# Nanobody mutations at the surface of a Rap1a/Tai family immunity protein

An arginine projects from a helix of the target, a Rap1a/Tai family immunity protein from Alphaproteobacteria, and the starting nanobody (VHH) lays a phenylalanine and a glutamate against it. All structures and binding effects described here are computed rather than measured.

Target sequence: MKKLALMLALAGGPAAAQMITANELYDICAQTTDVEVAECYAYATGAHEAFSDAGRLGGLDKYCPPREASNAEIPRLFGQYLRQNQNTADWGASTVIYLALLDAYPCQ

Starting nanobody: QVQLQESGGGLVQPGGSLRLSCAASGDVFSILLVGWYRQSPGKQRELVATISDDGITHHVYSVKGRFTISRENAKNAWYLQMNSLKPEDTGVYYCHAFTKGLRESWGQGTQVTVSS

The two are predicted to dock like this:
Amino acid sequence: MKKLALMLALAGGPAAAQMITANELYDICAQTTDVEVAECYAYATGAHEAFSDAGRLGGLDKYCPPREASNAEIPRLFGQYLRQNQNTADWGASTVIYLALLDAYPCQ
Amino acid sequence: QVQLQESGGGLVQPGGSLRLSCAASGDVFSILLVGWYRQSPGKQRELVATISDDGITHHVYSVKGRFTISRENAKNAWYLQMNSLKPEDTGVYYCHAFTKGLRESWGQGTQVTVSS
Repeated sequence: MKKLALMLALAGGPAAAQMITANELYDICAQTTDVEVAECYAYATGAHEAFSDAGRLGGLDKYCPPREASNAEIPRLFGQYLRQNQNTADWGASTVIYLALLDAYPCQ
Repeated sequence: QVQLQESGGGLVQPGGSLRLSCAASGDVFSILLVGWYRQSPGKQRELVATISDDGITHHVYSVKGRFTISRENAKNAWYLQMNSLKPEDTGVYYCHAFTKGLRESWGQGTQVTVSS
């Protein structure tokens, strides 16, 4: 089963959320194969774009990245945040990415 | 698994220019992002500029328009062109690489001193 199928979930339980945890995303991002690097980038970039849209529409607190921010910054900030905040390892991966972005890019 | 070595630092007058170089060796094809950071005496290390493997650059506000990060693929080298230098640019400048596998590598730093 491919790693993307994990996110789309052949869901096991009736109550189970099919959410990848921060630890599970970290394990993907820690690999060096092209497929896993691409999956890591796609997840992190997708989460960032969704949270940017939600913040712009007033649904979440905003963060303020530089306009020219590289796609590589998102997984880097995620990894840094999780290493410094291991208590969040079992939280949803997208939540931890959001917290990493809030921490790295405060608005004035 | 990536090793970085900076060069090009030195003493320069205000308004002058320097070009820093960062040479990478080892698993250079794993590099996803290169950055220059600086550390002034008594302060924490701060970001100056980044360039990704697909060429997207970012410069912090205090250096935008004065500093330019660039890459020379044939030499596995990155540069920071620093123009219109000010005394507040004084510090140790570090090259940084973020690589596949969430790994990061730092160079040993090169001193930049802007002083009359």

Residues are numbered sequentially along each chain, not by an antibody scheme. Every mutation is in the nanobody, and each mutant is made from, and compared with, the best design so far, called the working design.

## CDR contacts around target Ala72, Glu73 and Arg76

The L33D/I56F/F98D/G101F change is predicted to hurt binding severely. In the starting design, Leu33 of CDR1 packs against target Ala72 and Glu73, and Phe98 of CDR3 lies against target Arg76. Ile56 of CDR2 only grazes target Glu68, as Gly101 does the target stretch from Cys29 to Thr32. The mutant cannot be placed reliably, so its contacts are unknown, but Asp33 may be repelled by Glu73 and Phe101 may lack room.

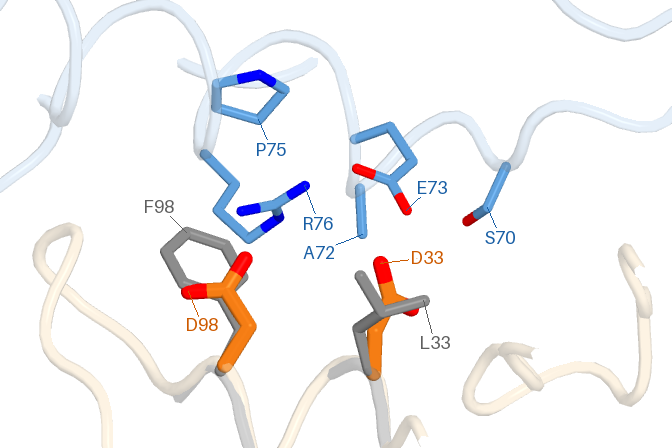
L33D and F98D overlaid on the earlier pose near target Ala72, Glu73 and Arg76, with old side chains gray, new ones orange and target residues blue. Each close-up shows one of several predicted models, with close polar atoms joined by dashes; the text goes by what most predictions agree on, which may be fewer bonds.

L33T/I56N/H58Y/F98Q is expected to weaken the complex greatly. It shortens Leu33, removes the Phe98 ring and enlarges His58, the CDR2 residue resting on target Pro66. No dependable pose emerges. An aromatic face suits the long, flat side chain of arginine, and glutamine may be a poor substitute beside Arg76.

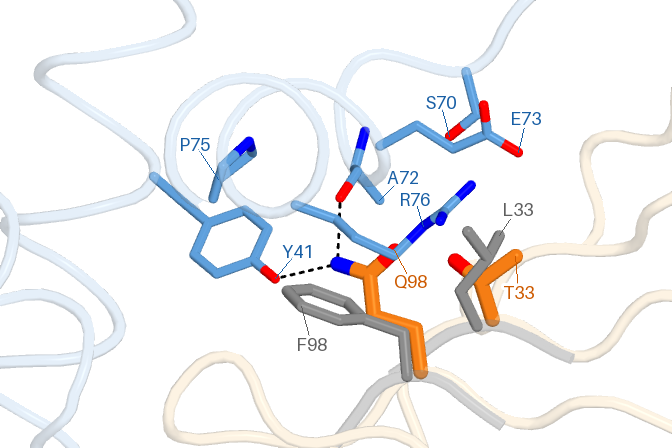
F98Q and L33T with target Ala72, Glu73, Pro75 and Arg76.

Scoring T57N/H96T/F98V/L102V suggests much poorer binding. Thr57 and His96 make only glancing contact with target Glu68 and Arg76, respectively, whereas Leu102 of CDR3 nestles against target Tyr26, Cys29 and Pro75. The mutant's position is uncertain. Valine keeps positions 98 and 102 hydrophobic but may be too short to reach their partners.

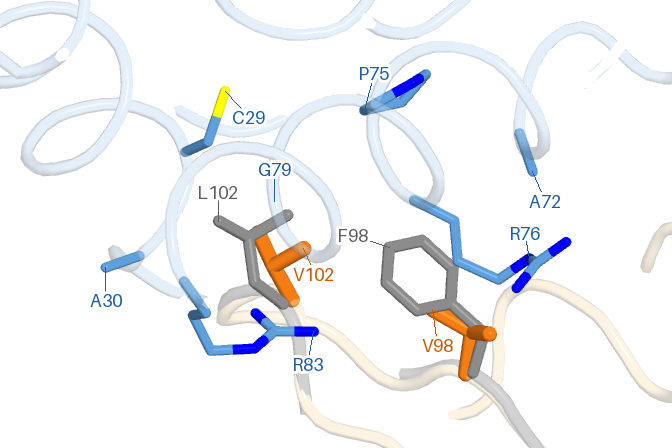
L102V and F98V overlaid on the earlier pose near target Cys29, Pro75 and Arg76.

The S52N/G101L change is predicted to hurt binding badly. Ser52 of CDR2 skims target Ser70, and Gly101 runs alongside target Cys29, Ala30, Gln31 and Thr32. Neither is a substantial contact, yet the mutant has no convincing pose. Glycine may allow a close approach or a backbone turn that leucine prevents, although Asn52 could also contribute.

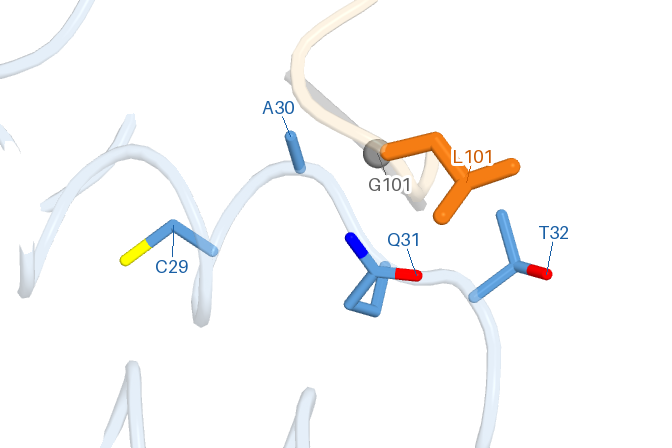
G101L overlaid on the earlier pose beside target Cys29, Ala30, Gln31 and Thr32.

L33F/I56M is expected to weaken the complex. Both positions stay hydrophobic, but the model no longer settles on a binding mode. A rigid ring may fit the space beside target Ala72 and Glu73 less well than leucine does; the effect of Met56, near target Glu68, cannot be separated.

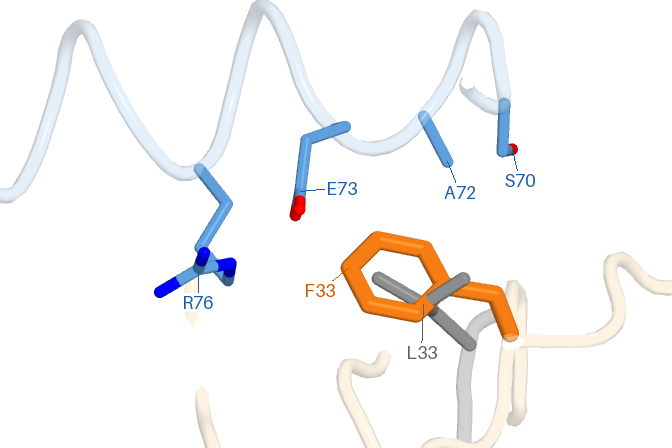
L33F with target Ser70, Ala72, Glu73 and Arg76.

Scoring L33S/T57V suggests far poorer binding, with no trustworthy pose. Since Thr57 hardly meets the target, the likelier cause is that serine cannot span the distance Leu33 covers to target Ala72 and Glu73.

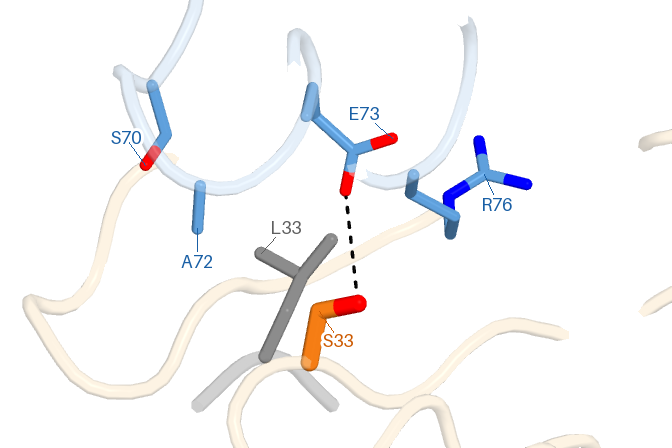
L33S with target Ser70, Ala72, Glu73 and Arg76.

The L32V/F98K change is predicted to hurt binding severely. It trims Leu32, the CDR1 residue against target Tyr41, and replaces the ring beside target Arg76 with a positive charge. The new contacts are unresolved, but lost packing at position 98, compounded by repulsion, is a plausible cause.

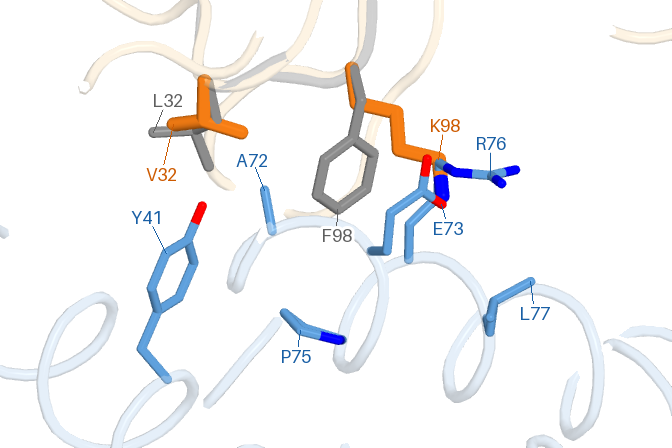
F98K and L32V overlaid on the earlier pose near target Tyr41, Pro75 and Arg76.

## CDR1 and CDR2 along the target's Pro66–Glu73 segment

L33Q/H58N is expected to leave the complex about as stable as before. Gln33 keeps leucine's packing against target Ala72 and hydrogen-bonds to target Ser70 and Glu73, while Asn58 takes over the contact with target Pro66. Glutamine appears to combine sufficient reach with an amide suited to these polar neighbours. Without a net gain, the starting sequence remains the working design.

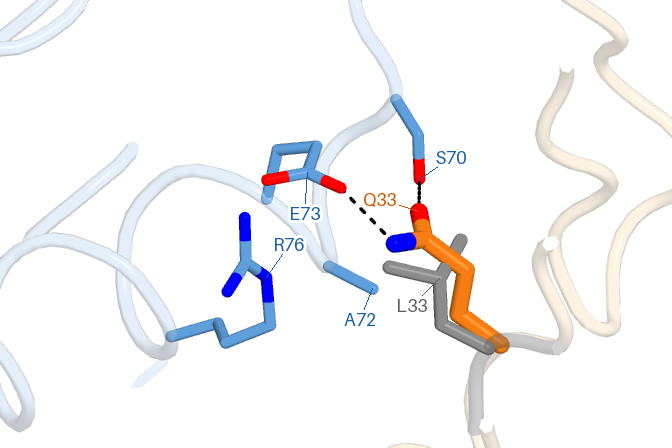
L33Q with target Ser70, Ala72, Glu73 and Arg76.

Scoring T50L/H58R suggests much better binding. In CDR2, Leu50 packs against target Glu73, which threonine scarcely reached. Arg58 retains the contact with target Pro66 and adds a salt bridge to Glu73, although Glu104 of CDR3 loses its packing on target Arg76. The longer side chains probably complement both the carbon stem and the charged tip of Glu73. This mutant becomes the working design.

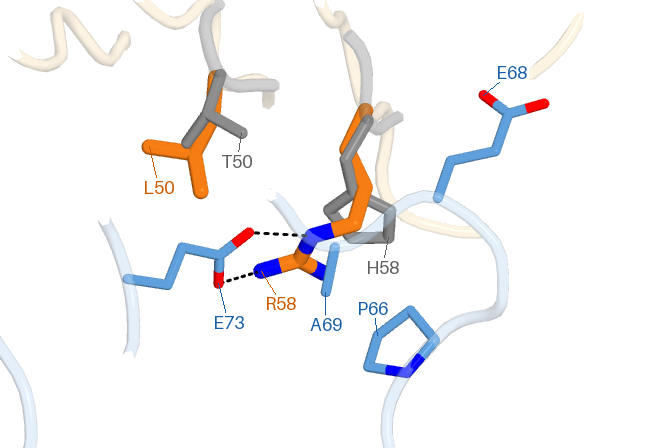
H58R and T50L with target Pro66, Glu68, Ala69 and Glu73.

The L32V/L33Q/T57P/T99S change is predicted to help binding. Val32 preserves the contact with target Tyr41, which points to Lys98 as the main liability in L32V/F98K. Where Leu33 packed on target Glu73, Gln33 hydrogen-bonds to it and to Ser70, and packs against Ala72. Pro57 and Ser99 make no lasting target contact. Arg58 gives up Pro66 and its salt bridge, instead lying along target Glu68 and Ser70 and hydrogen-bonding to the Glu68 backbone. The gain cannot be assigned to a single mutation, and all four are carried forward.

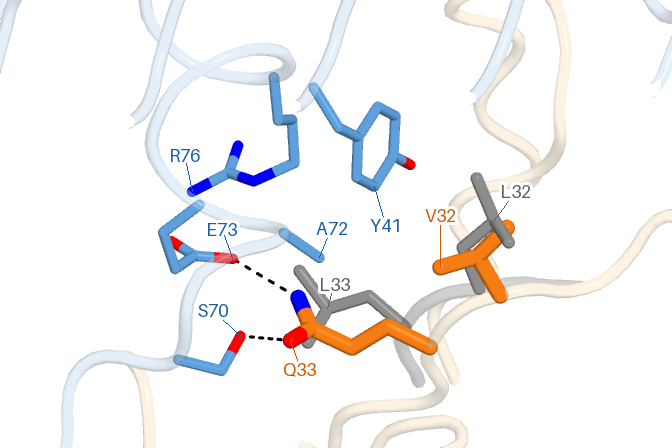
L33Q and L32V with target Tyr41, Ser70, Ala72 and Glu73.

## The CDR3 tip and the CDR1 periphery

G101F/L102W is expected to weaken the complex greatly. Large rings replace the glycine beside target Cys29 to Thr32 and the leucine against target Tyr26, Cys29 and Pro75. No reliable pose is found, as might be expected if the loop tip already fits closely.

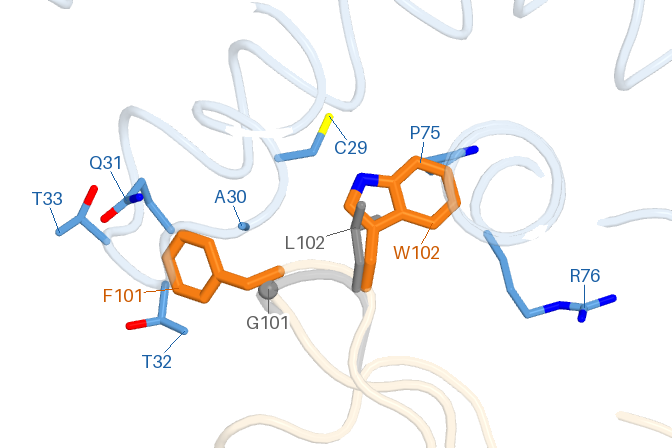
L102W and G101F overlaid on the earlier pose near target Cys29, Thr32 and Pro75.

Scoring G101D/L102R suggests far poorer binding, and the mutant's placement is unresolved. Arginine would bring a charge onto the largely nonpolar patch that Leu102 covers, and aspartate adds both bulk and charge where glycine passes close to the target.

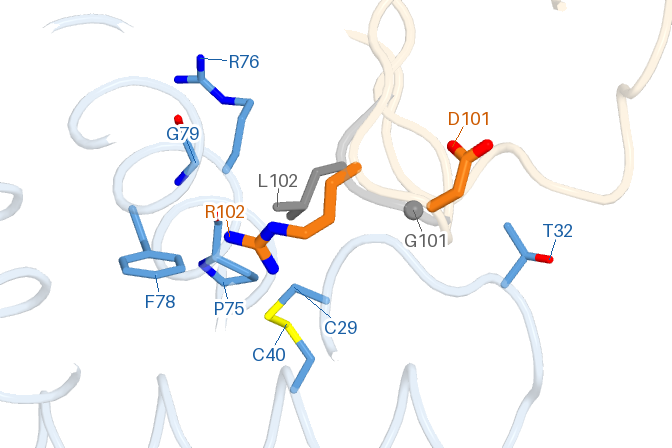
L102R and G101D overlaid on the earlier pose near target Cys29, Thr32, Pro75 and Arg76.

The F29S/S30I change is predicted to help binding. Neither CDR1 position holds a target contact before or after, so direct contacts do not explain the gain. Elsewhere, framework Val60 now packs against target Glu68, and Phe98 extends to target Pro75. Less favorably, Arg58 loses its backbone hydrogen bond and framework Lys64 comes near the like-charged target Arg67. A small shift in loop shape or docking may be responsible. Both mutations enter the working design.

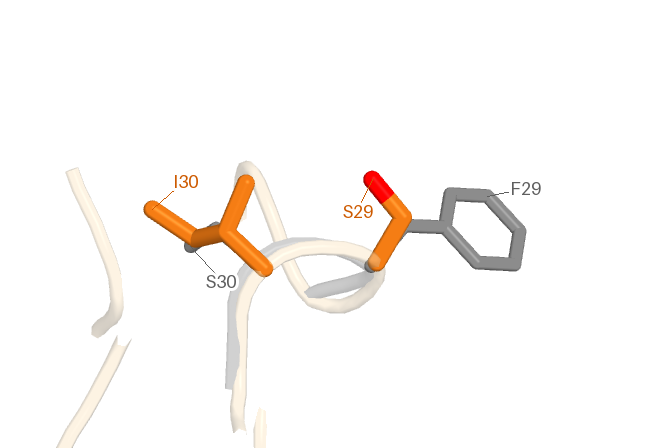
F29S and S30I, with no target residue close enough to be drawn.

G101S/L102I is expected to weaken the complex greatly. These mutations are conservative, yet no credible pose results. Even serine may crowd target Cys29 to Thr32 or disfavor the turn, and isoleucine, branching nearer the backbone, may not reproduce leucine's fit against target Tyr26, Cys29 and Pro75.

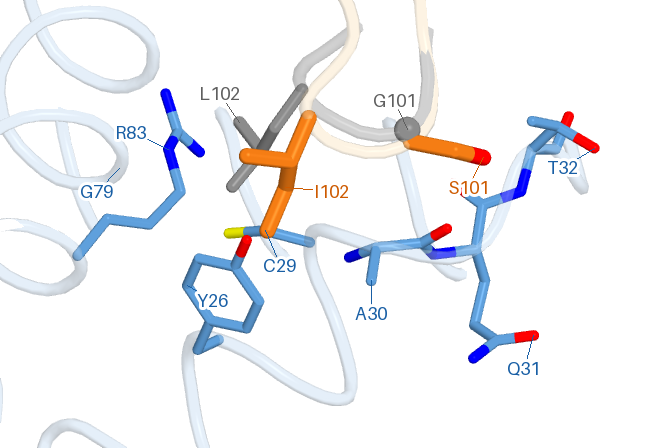
L102I and G101S overlaid on the earlier pose near target Tyr26, Cys29, Ala30 and Thr32.

## Contacts with target Glu68, Glu73, Arg76 and Arg83

Scoring L50S/H59I/R103K/E104Q suggests much poorer binding. In the working design, Glu104 packs against target Arg76, forms salt bridges with it and Arg83, and hydrogen-bonds to target Gln80. Leu50 rests on target Glu73, while His59 and Arg103 merely brush target Glu68 and Thr32, respectively. The mutant cannot be positioned with confidence. Neutral Gln104 cannot form salt bridges and Ser50 offers little packing surface, so either could account for the loss.

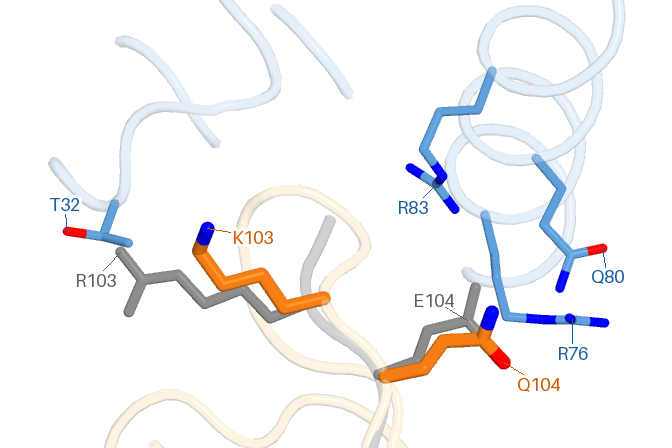
E104Q and R103K overlaid on the earlier pose near target Thr32, Arg76, Gln80 and Arg83.

The L50T/R58H change, which restores two starting residues, is predicted to hurt binding severely. Thr50 loses leucine's hold on target Glu73. His58 still packs against target Glu68 and Ser70, and even hydrogen-bonds to the Glu68 backbone. However, Gln33 slips off target Ala72 and Val60 off Glu68, while Lys64 moves away from Arg67. The lost packing suggests that Leu50 and Arg58 help seat the whole face, though their separate contributions are unknown.

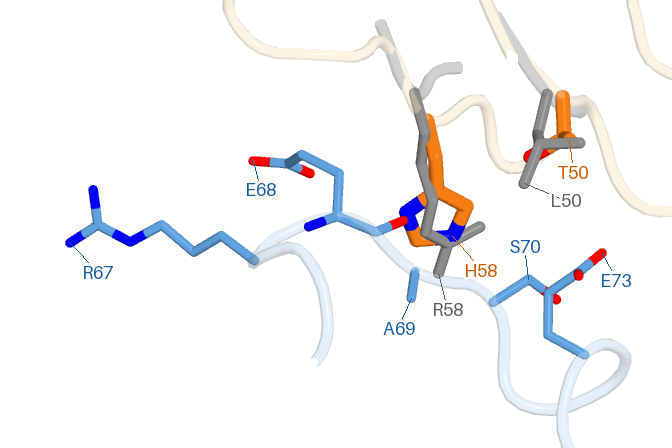
R58H and L50T with target Glu68, Ser70 and Glu73.

## The assembled interface

The best design overall carries F29S/S30I/L32V/L33Q/T50L/T57P/H58R/T99S. It has a confidently modelled interface and is predicted to bind much better than the starting nanobody.

Final nanobody: QVQLQESGGGLVQPGGSLRLSCAASGDVSIIVQVGWYRQSPGKQRELVALISDDGIPRHVYSVKGRFTISRENAKNAWYLQMNSLKPEDTGVYYCHAFSKGLRESWGQGTQVTVSS

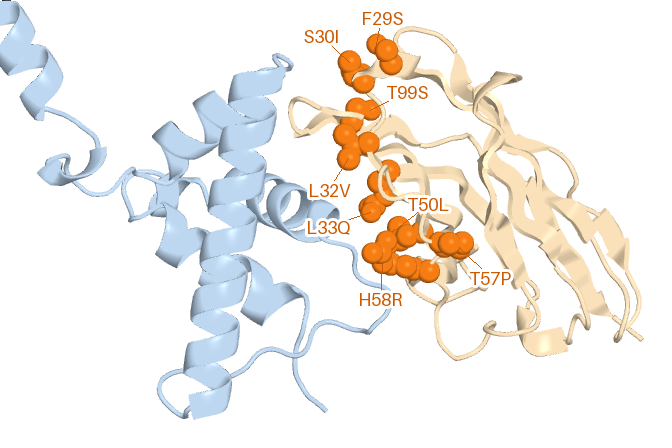
The final complex, with the target pale blue, the nanobody pale orange and side chains that differ from the start shown as orange spheres.

Around the target's helices, the predictions favor keeping the original CDR3 contacts. These are aromatic Phe98 against target Ala72, Pro75 and Arg76, Leu102 against Tyr26, Cys29 and Pro75, and acidic Glu104 between Arg76 and Arg83. Lys100, which is never varied, packs on target Thr32 and Val37 and pairs with Asp34. Position 101 appears to need glycine.

Along target Glu68 to Glu73, the predictions favor side chains with reach: leucine at nanobody position 50 together with arginine at 58, and glutamine or leucine at 33. A modest hydrophobic residue at position 32 suffices for target Tyr41, and Ser29 with Ile30 seems to help indirectly.

The predictions disfavor mutants with short or aromatic residues at position 33, short ones at 50, no charge at 104, or any tested replacement of Phe98, Gly101 or Leu102. Each of these mutations comes with others, so the case against any one of them remains an inference.